Scientist: What surface does this nanobody cover on its target, the type IV restriction endonuclease Mrr domain-containing protein from Bacillota?

Colleague: It lies across a patch of loops, strands and helices that mixes hydrophobic and polar side chains. The structures and binding outcomes we discuss are all computed, not measured.

Scientist: The target sequence is: MKAGKELENYVQFVYQKLLDFMDEGAMVSSNVSVIGKSGVKHEFDVYYEFQHLNMRHRIAIECKDWNTPVSKGEVGEFLSKLNDLNNISGMMVAKSGYQEGAKQFAESNGIHLMETKDLPSLGEIVAGVIKEAFLPDEATQGAPFWTLMEIQSGEITGTYFSLPEGKPIVPFFYSKVIAEKMREKLLDAENWVVRGVSQYQLKGFVAQMEVLGVEAAVFYVPYWKEGETDVPMVIIPKEKLKEEYIY

The starting nanobody is: QVQLVESGGGSVQAGGSLRLSCVASGDTKSINVFGWFRQAPGKEREGVAALYTSTGFKYYADSVKGRFTVSLDNAKNTVYLQMNSLKPEDTALYYCAAKSGVVLFFDGNFAGAYWGQGTQVTVSA

Numbering runs sequentially along each chain, not by an antibody scheme. What does L104H+F105Y+G112R do in CDR3?

Colleague: It brings a large predicted loss. The binder's Leu104 originally rests against target Tyr160, Phe205 and Gln208. Polar histidine may suit that site poorly, but the variant cannot be placed reliably, so the cause is uncertain.

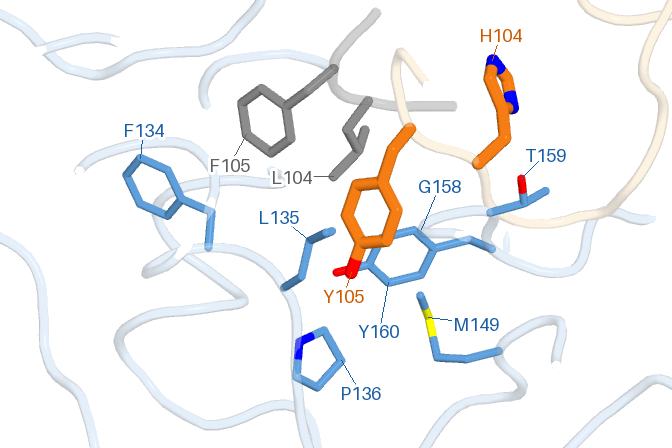
L104H+F105Y overlaid on the earlier pose near target Phe134 and Tyr160, with old side chains gray, new ones orange and target residues blue. These views use one predicted model apiece and draw its polar contacts as dashes; only those that persist from model to model count as bonds in the text.

Scientist: How does Y52L+T55S+G112F fare?

Colleague: It is predicted to bind far more weakly, with no dependable placement. In the starting CDR2, Tyr52 and Thr55 both touch target Leu212, while Gly112's backbone in CDR3 hydrogen-bonds to target Gln152. Either site could be disturbed.

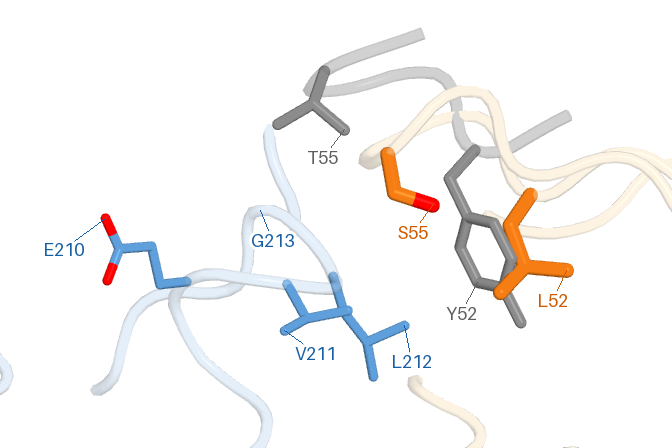
Y52L+T55S beside target Val211 and Leu212.

Scientist: And S54L+F57W, both in CDR2?

Colleague: Another large predicted loss, without a clear binding mode. Binder Ser54 fits against target Pro168 and Gly213, and Phe57 against target Val211 and Leu212. Both substitutions add bulk, so crowding is plausible.

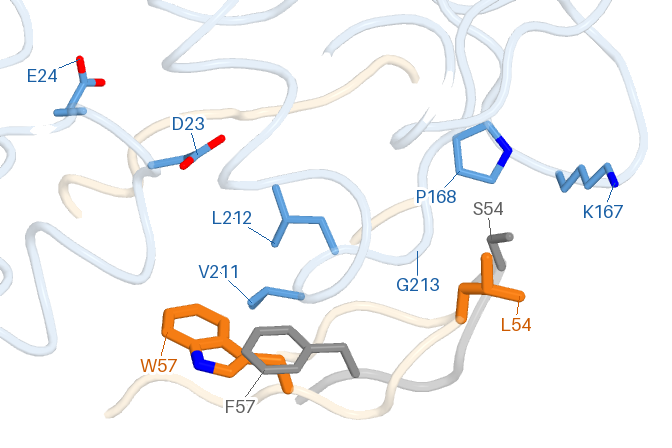
S54L+F57W near target Pro168, Val211 and Leu212.

Scientist: What about Y52E+T55A?

Colleague: Predicted binding falls sharply, and the new contacts are uncertain. Glutamate would put charge beside target Leu212 in place of an aromatic ring, and alanine cannot make Thr55's hydrogen bond to the target's Val211 backbone.

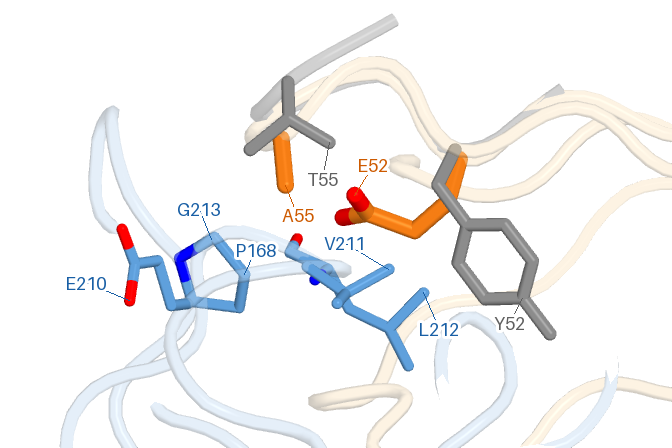
Y52E+T55A overlaid on the earlier pose near target Val211 and Leu212.

Scientist: What comes of N32D+T55S+D107N?

Colleague: A large predicted loss, so the starting design remains the incumbent, the best so far. Asn32 in CDR1 hydrogen-bonds to target Ser162 and touches Pro168. A charge may be unwelcome there, though no trustworthy structure shows it.

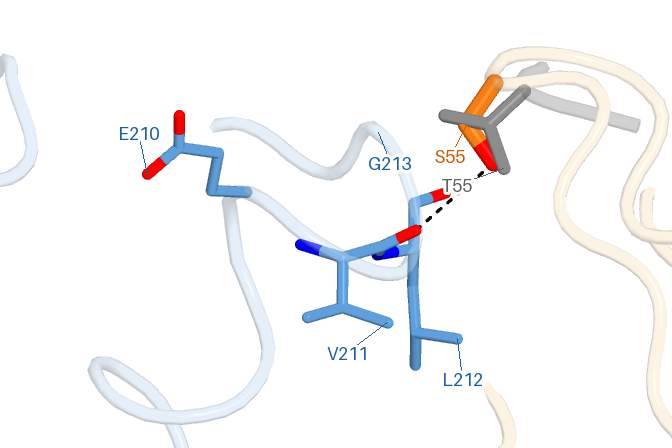
T55S beside target Val211 and Leu212.

Scientist: And F105Y+A111P+G112N in CDR3?

Colleague: A predicted gain, making this the incumbent. Binder Phe105 only grazes target Gln208, whereas Tyr105 lies against Val126, Ala127, Ile130 and Gln208 and hydrogen-bonds to the Gly204 backbone. Binder Asn112 adds a polar side chain that bonds to target Glu150 and Gln152. Pro111 keeps alanine's contact with target Thr157, while binder Lys99 loses its hydrogen bond to target Thr159. Either new set of contacts could explain the gain.

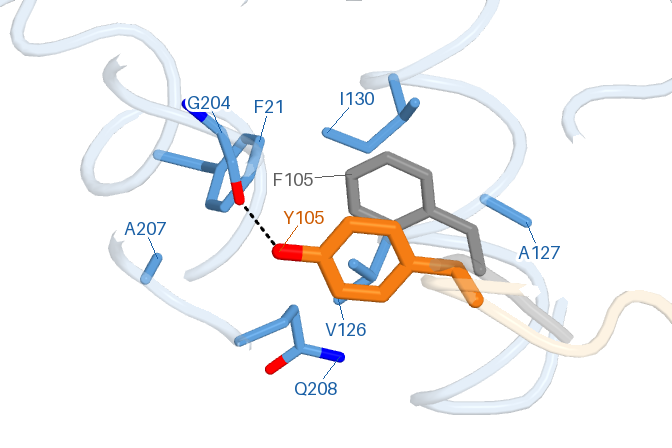
F105Y among target Ala127, Ile130, Gly204 and Gln208.

Scientist: What does T55S+P111L do on that background?

Colleague: It is predicted to bind more tightly and is carried forward. Binder Ser55 hydrogen-bonds to the backbones of target Val211 and Leu212, where threonine bonds only to Val211. Leu111 still meets target Thr157. Elsewhere, Tyr105 gains target Phe134 and Leu135, and Asn112 loses its bond to target Glu150. Neither substitution can take sole credit.

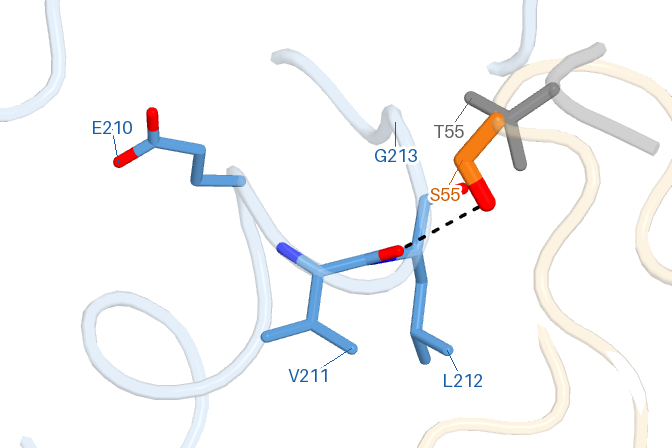
T55S with target Val211, Leu212 and Gly213.

Scientist: How about N32T+G101R+Y105G?

Colleague: The predicted loss is large, and no convincing complex emerges. Glycine removes the Tyr105 ring from the target's hydrophobic patch, arginine may crowd the target loop around Tyr160, and threonine may not reproduce Asn32's bond to target Ser162.

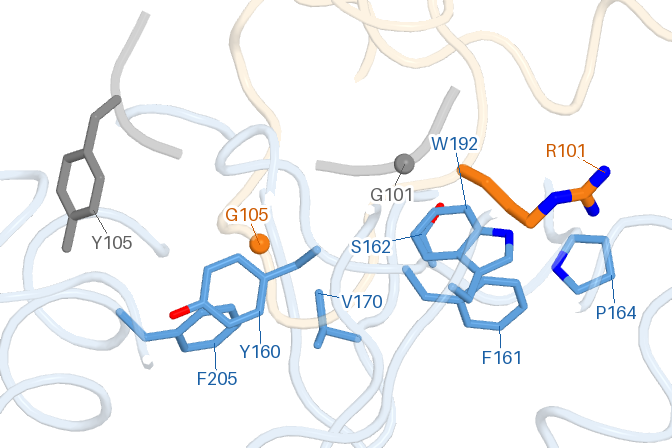
G101R+Y105G overlaid on the earlier pose near target Tyr160, Ser162 and Phe205.

Scientist: And K29V+S54A+F57Y, in CDR1 and CDR2?

Colleague: This trial gives a predicted gain and becomes the incumbent. Val29 drops lysine's faint contact with target Glu165 and Gly166. Ala54 stays against target Pro168 and Gly213 but gives up serine's hydrogen bond, and Tyr57 covers target Val211 and Leu212 as phenylalanine does. These contacts do not explain the improvement.

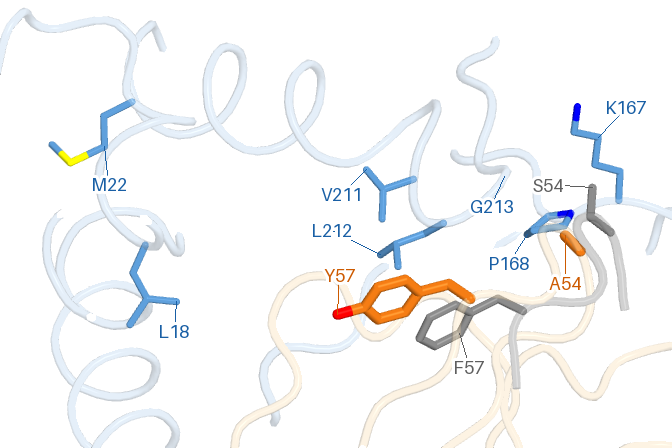
S54A+F57Y near target Pro168, Leu212 and Gly213.

Scientist: What happens with V33I+Y105F+L111P?

Colleague: It is predicted to bind more weakly. Without its hydroxyl, the binder's ring at 105 trades target Phe134 and Gly204 for Ala127, Ile130 and Gln208. Position 33 makes no lasting contact either way, and Pro111 still touches target Thr157. The shifted ring may matter, but so may the proline.

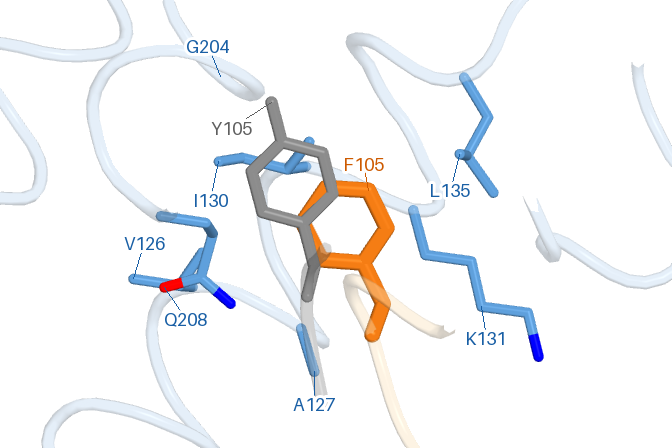
Y105F among target Ala127, Ile130, Lys131 and Leu135.

Scientist: And F34Y+S100R+L111P?

Colleague: A predicted loss. Binder position 34 stays off the target, 100 still only brushes target Thr159, and 111 keeps Thr157. The changes lie elsewhere: Tyr105 leaves target Phe134 and Leu135, and binder Asp107 loses its salt bridge to target Lys131. A new bond from Asn112 to the target's Ile151 backbone apparently does not compensate.

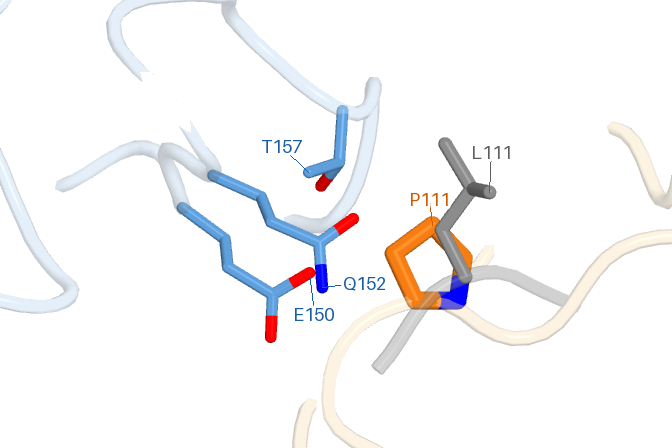
L111P near target Glu150, Gln152 and Thr157.

Scientist: How does Y52W+S55A+Y105K compare?

Colleague: It is predicted to bind much more weakly. Lys105 holds none of tyrosine's contacts, and the salt bridge to target Lys131 disappears, perhaps because like charges repel. Ala55 forfeits both hydrogen bonds to the target backbone, while Trp52 still touches target Leu212.

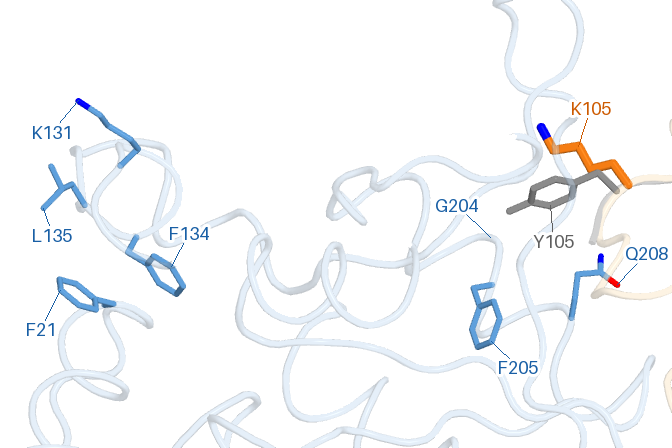
Y105K near target Lys131, Phe134 and Leu135.

Scientist: What about just S100R+L111P?

Colleague: A predicted loss, so this pair is unfavorable even without F34Y. Both positions keep their own contacts, yet Tyr105 loses target Phe134 and Gly204, and Asp107's salt bridge breaks, despite some new packing by binder residues 103 to 105. Proline restricts the backbone and might reshape CDR3, though arginine could contribute.

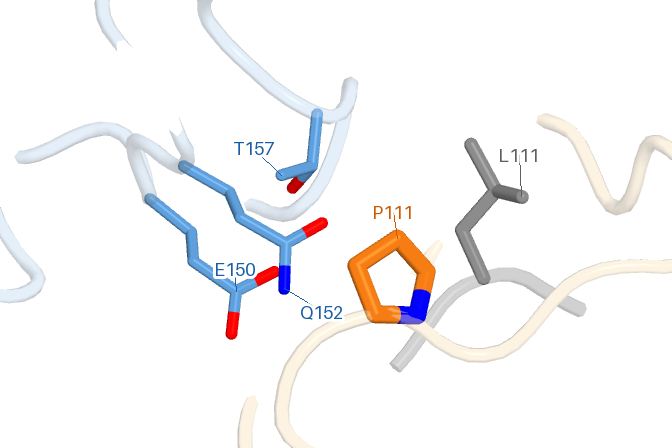
L111P beside target Gln152 and Thr157.

Scientist: And Y57F+K99H+S100A?

Colleague: The result is a large predicted loss. Binder Lys99 forms a salt bridge with target Glu150 and leans on Thr159; the shorter, mostly neutral histidine manages only a hydrogen bond to Glu150. That seems the likeliest cause, since Phe57 keeps tyrosine's contacts and position 100 remains marginal.

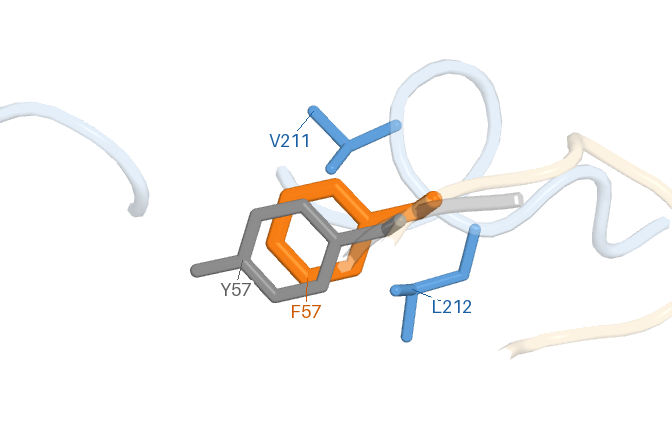
Y57F against target Val211 and Leu212.

Scientist: What does A54V+Y59I+D107E give?

Colleague: Much weaker predicted binding. Val54 retains target Pro168 and Gly213, Ile59 makes firmer contact with target Glu124, and Glu107 preserves the salt bridge, so the local contacts offer little explanation. Tyr105 does lose target Phe134 and Gly204, suggesting that extra bulk at 54 or length at 107 shifts the fit.

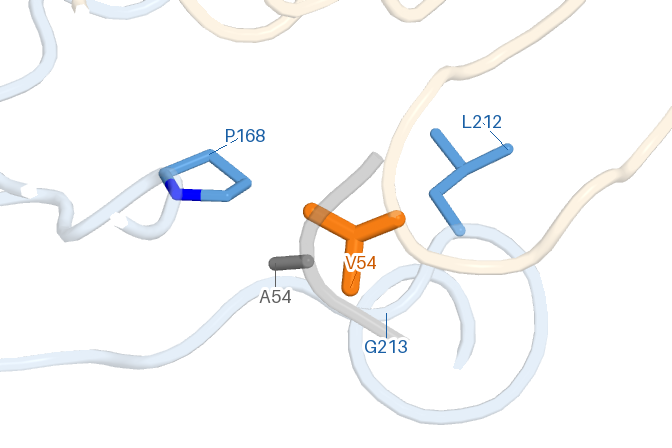
A54V beside target Pro168, Leu212 and Gly213.

Scientist: And N32L+Y59H+G101R?

Colleague: A large predicted loss, with no reliable placement. Leucine cannot make Asn32's hydrogen bond to target Ser162, and arginine may not fit where Gly101 skims target Thr159, Tyr160 and Ser162. Binder Tyr59 has only a slight contact with target Glu124 to lose.

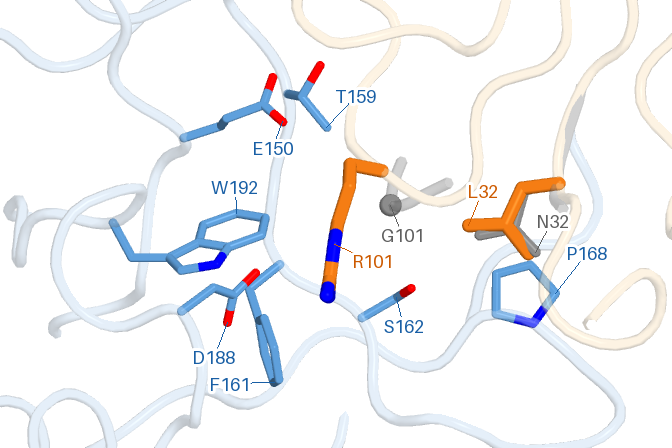
N32L+G101R overlaid on the earlier pose near target Thr159, Ser162 and Pro168.

Scientist: Which design is best overall?

Colleague: The one carrying K29V+S54A+T55S+F57Y+F105Y+A111L+G112N. It is predicted to bind far more tightly than the start, with a confidently modelled interface.

Its sequence is: QVQLVESGGGSVQAGGSLRLSCVASGDTVSINVFGWFRQAPGKEREGVAALYTASGYKYYADSVKGRFTVSLDNAKNTVYLQMNSLKPEDTALYYCAAKSGVVLYFDGNFLNAYWGQGTQVTVSA

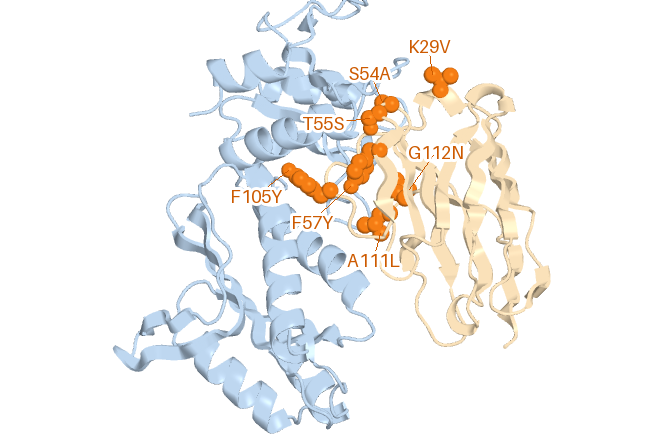
The whole final complex, with the target pale blue, the binder pale orange and side chains that differ from the start as orange spheres.

Scientist: So what does this target want from a binder?

Colleague: The predictions favor a CDR3 with a hydrophobic center and polar flanks. Binder Val102 pairs backbone to backbone with target Tyr160, Leu104 sits against target Tyr160 and Phe205, and Tyr105 reaches target Phe134, Leu135 and Gly204. Around them, binder Lys99 and Asn112 engage target Glu150, Asp107 pairs with target Lys131, and Leu111 covers target Thr157.

In CDR2, they favor aromatic rings at 52 and 57 over target Leu212, a small residue at 54, and a hydroxyl at 55 for the target's backbone. In CDR1, Asn32 supplies a neutral partner for target Ser162.

Because every trial combines substitutions, individual preferences remain inferences. Still, the predictions argue against bulk at 54 or 101, charge at 52, pairing Arg100 with Pro111, and giving up Asn32, Lys99 or the ring at 105.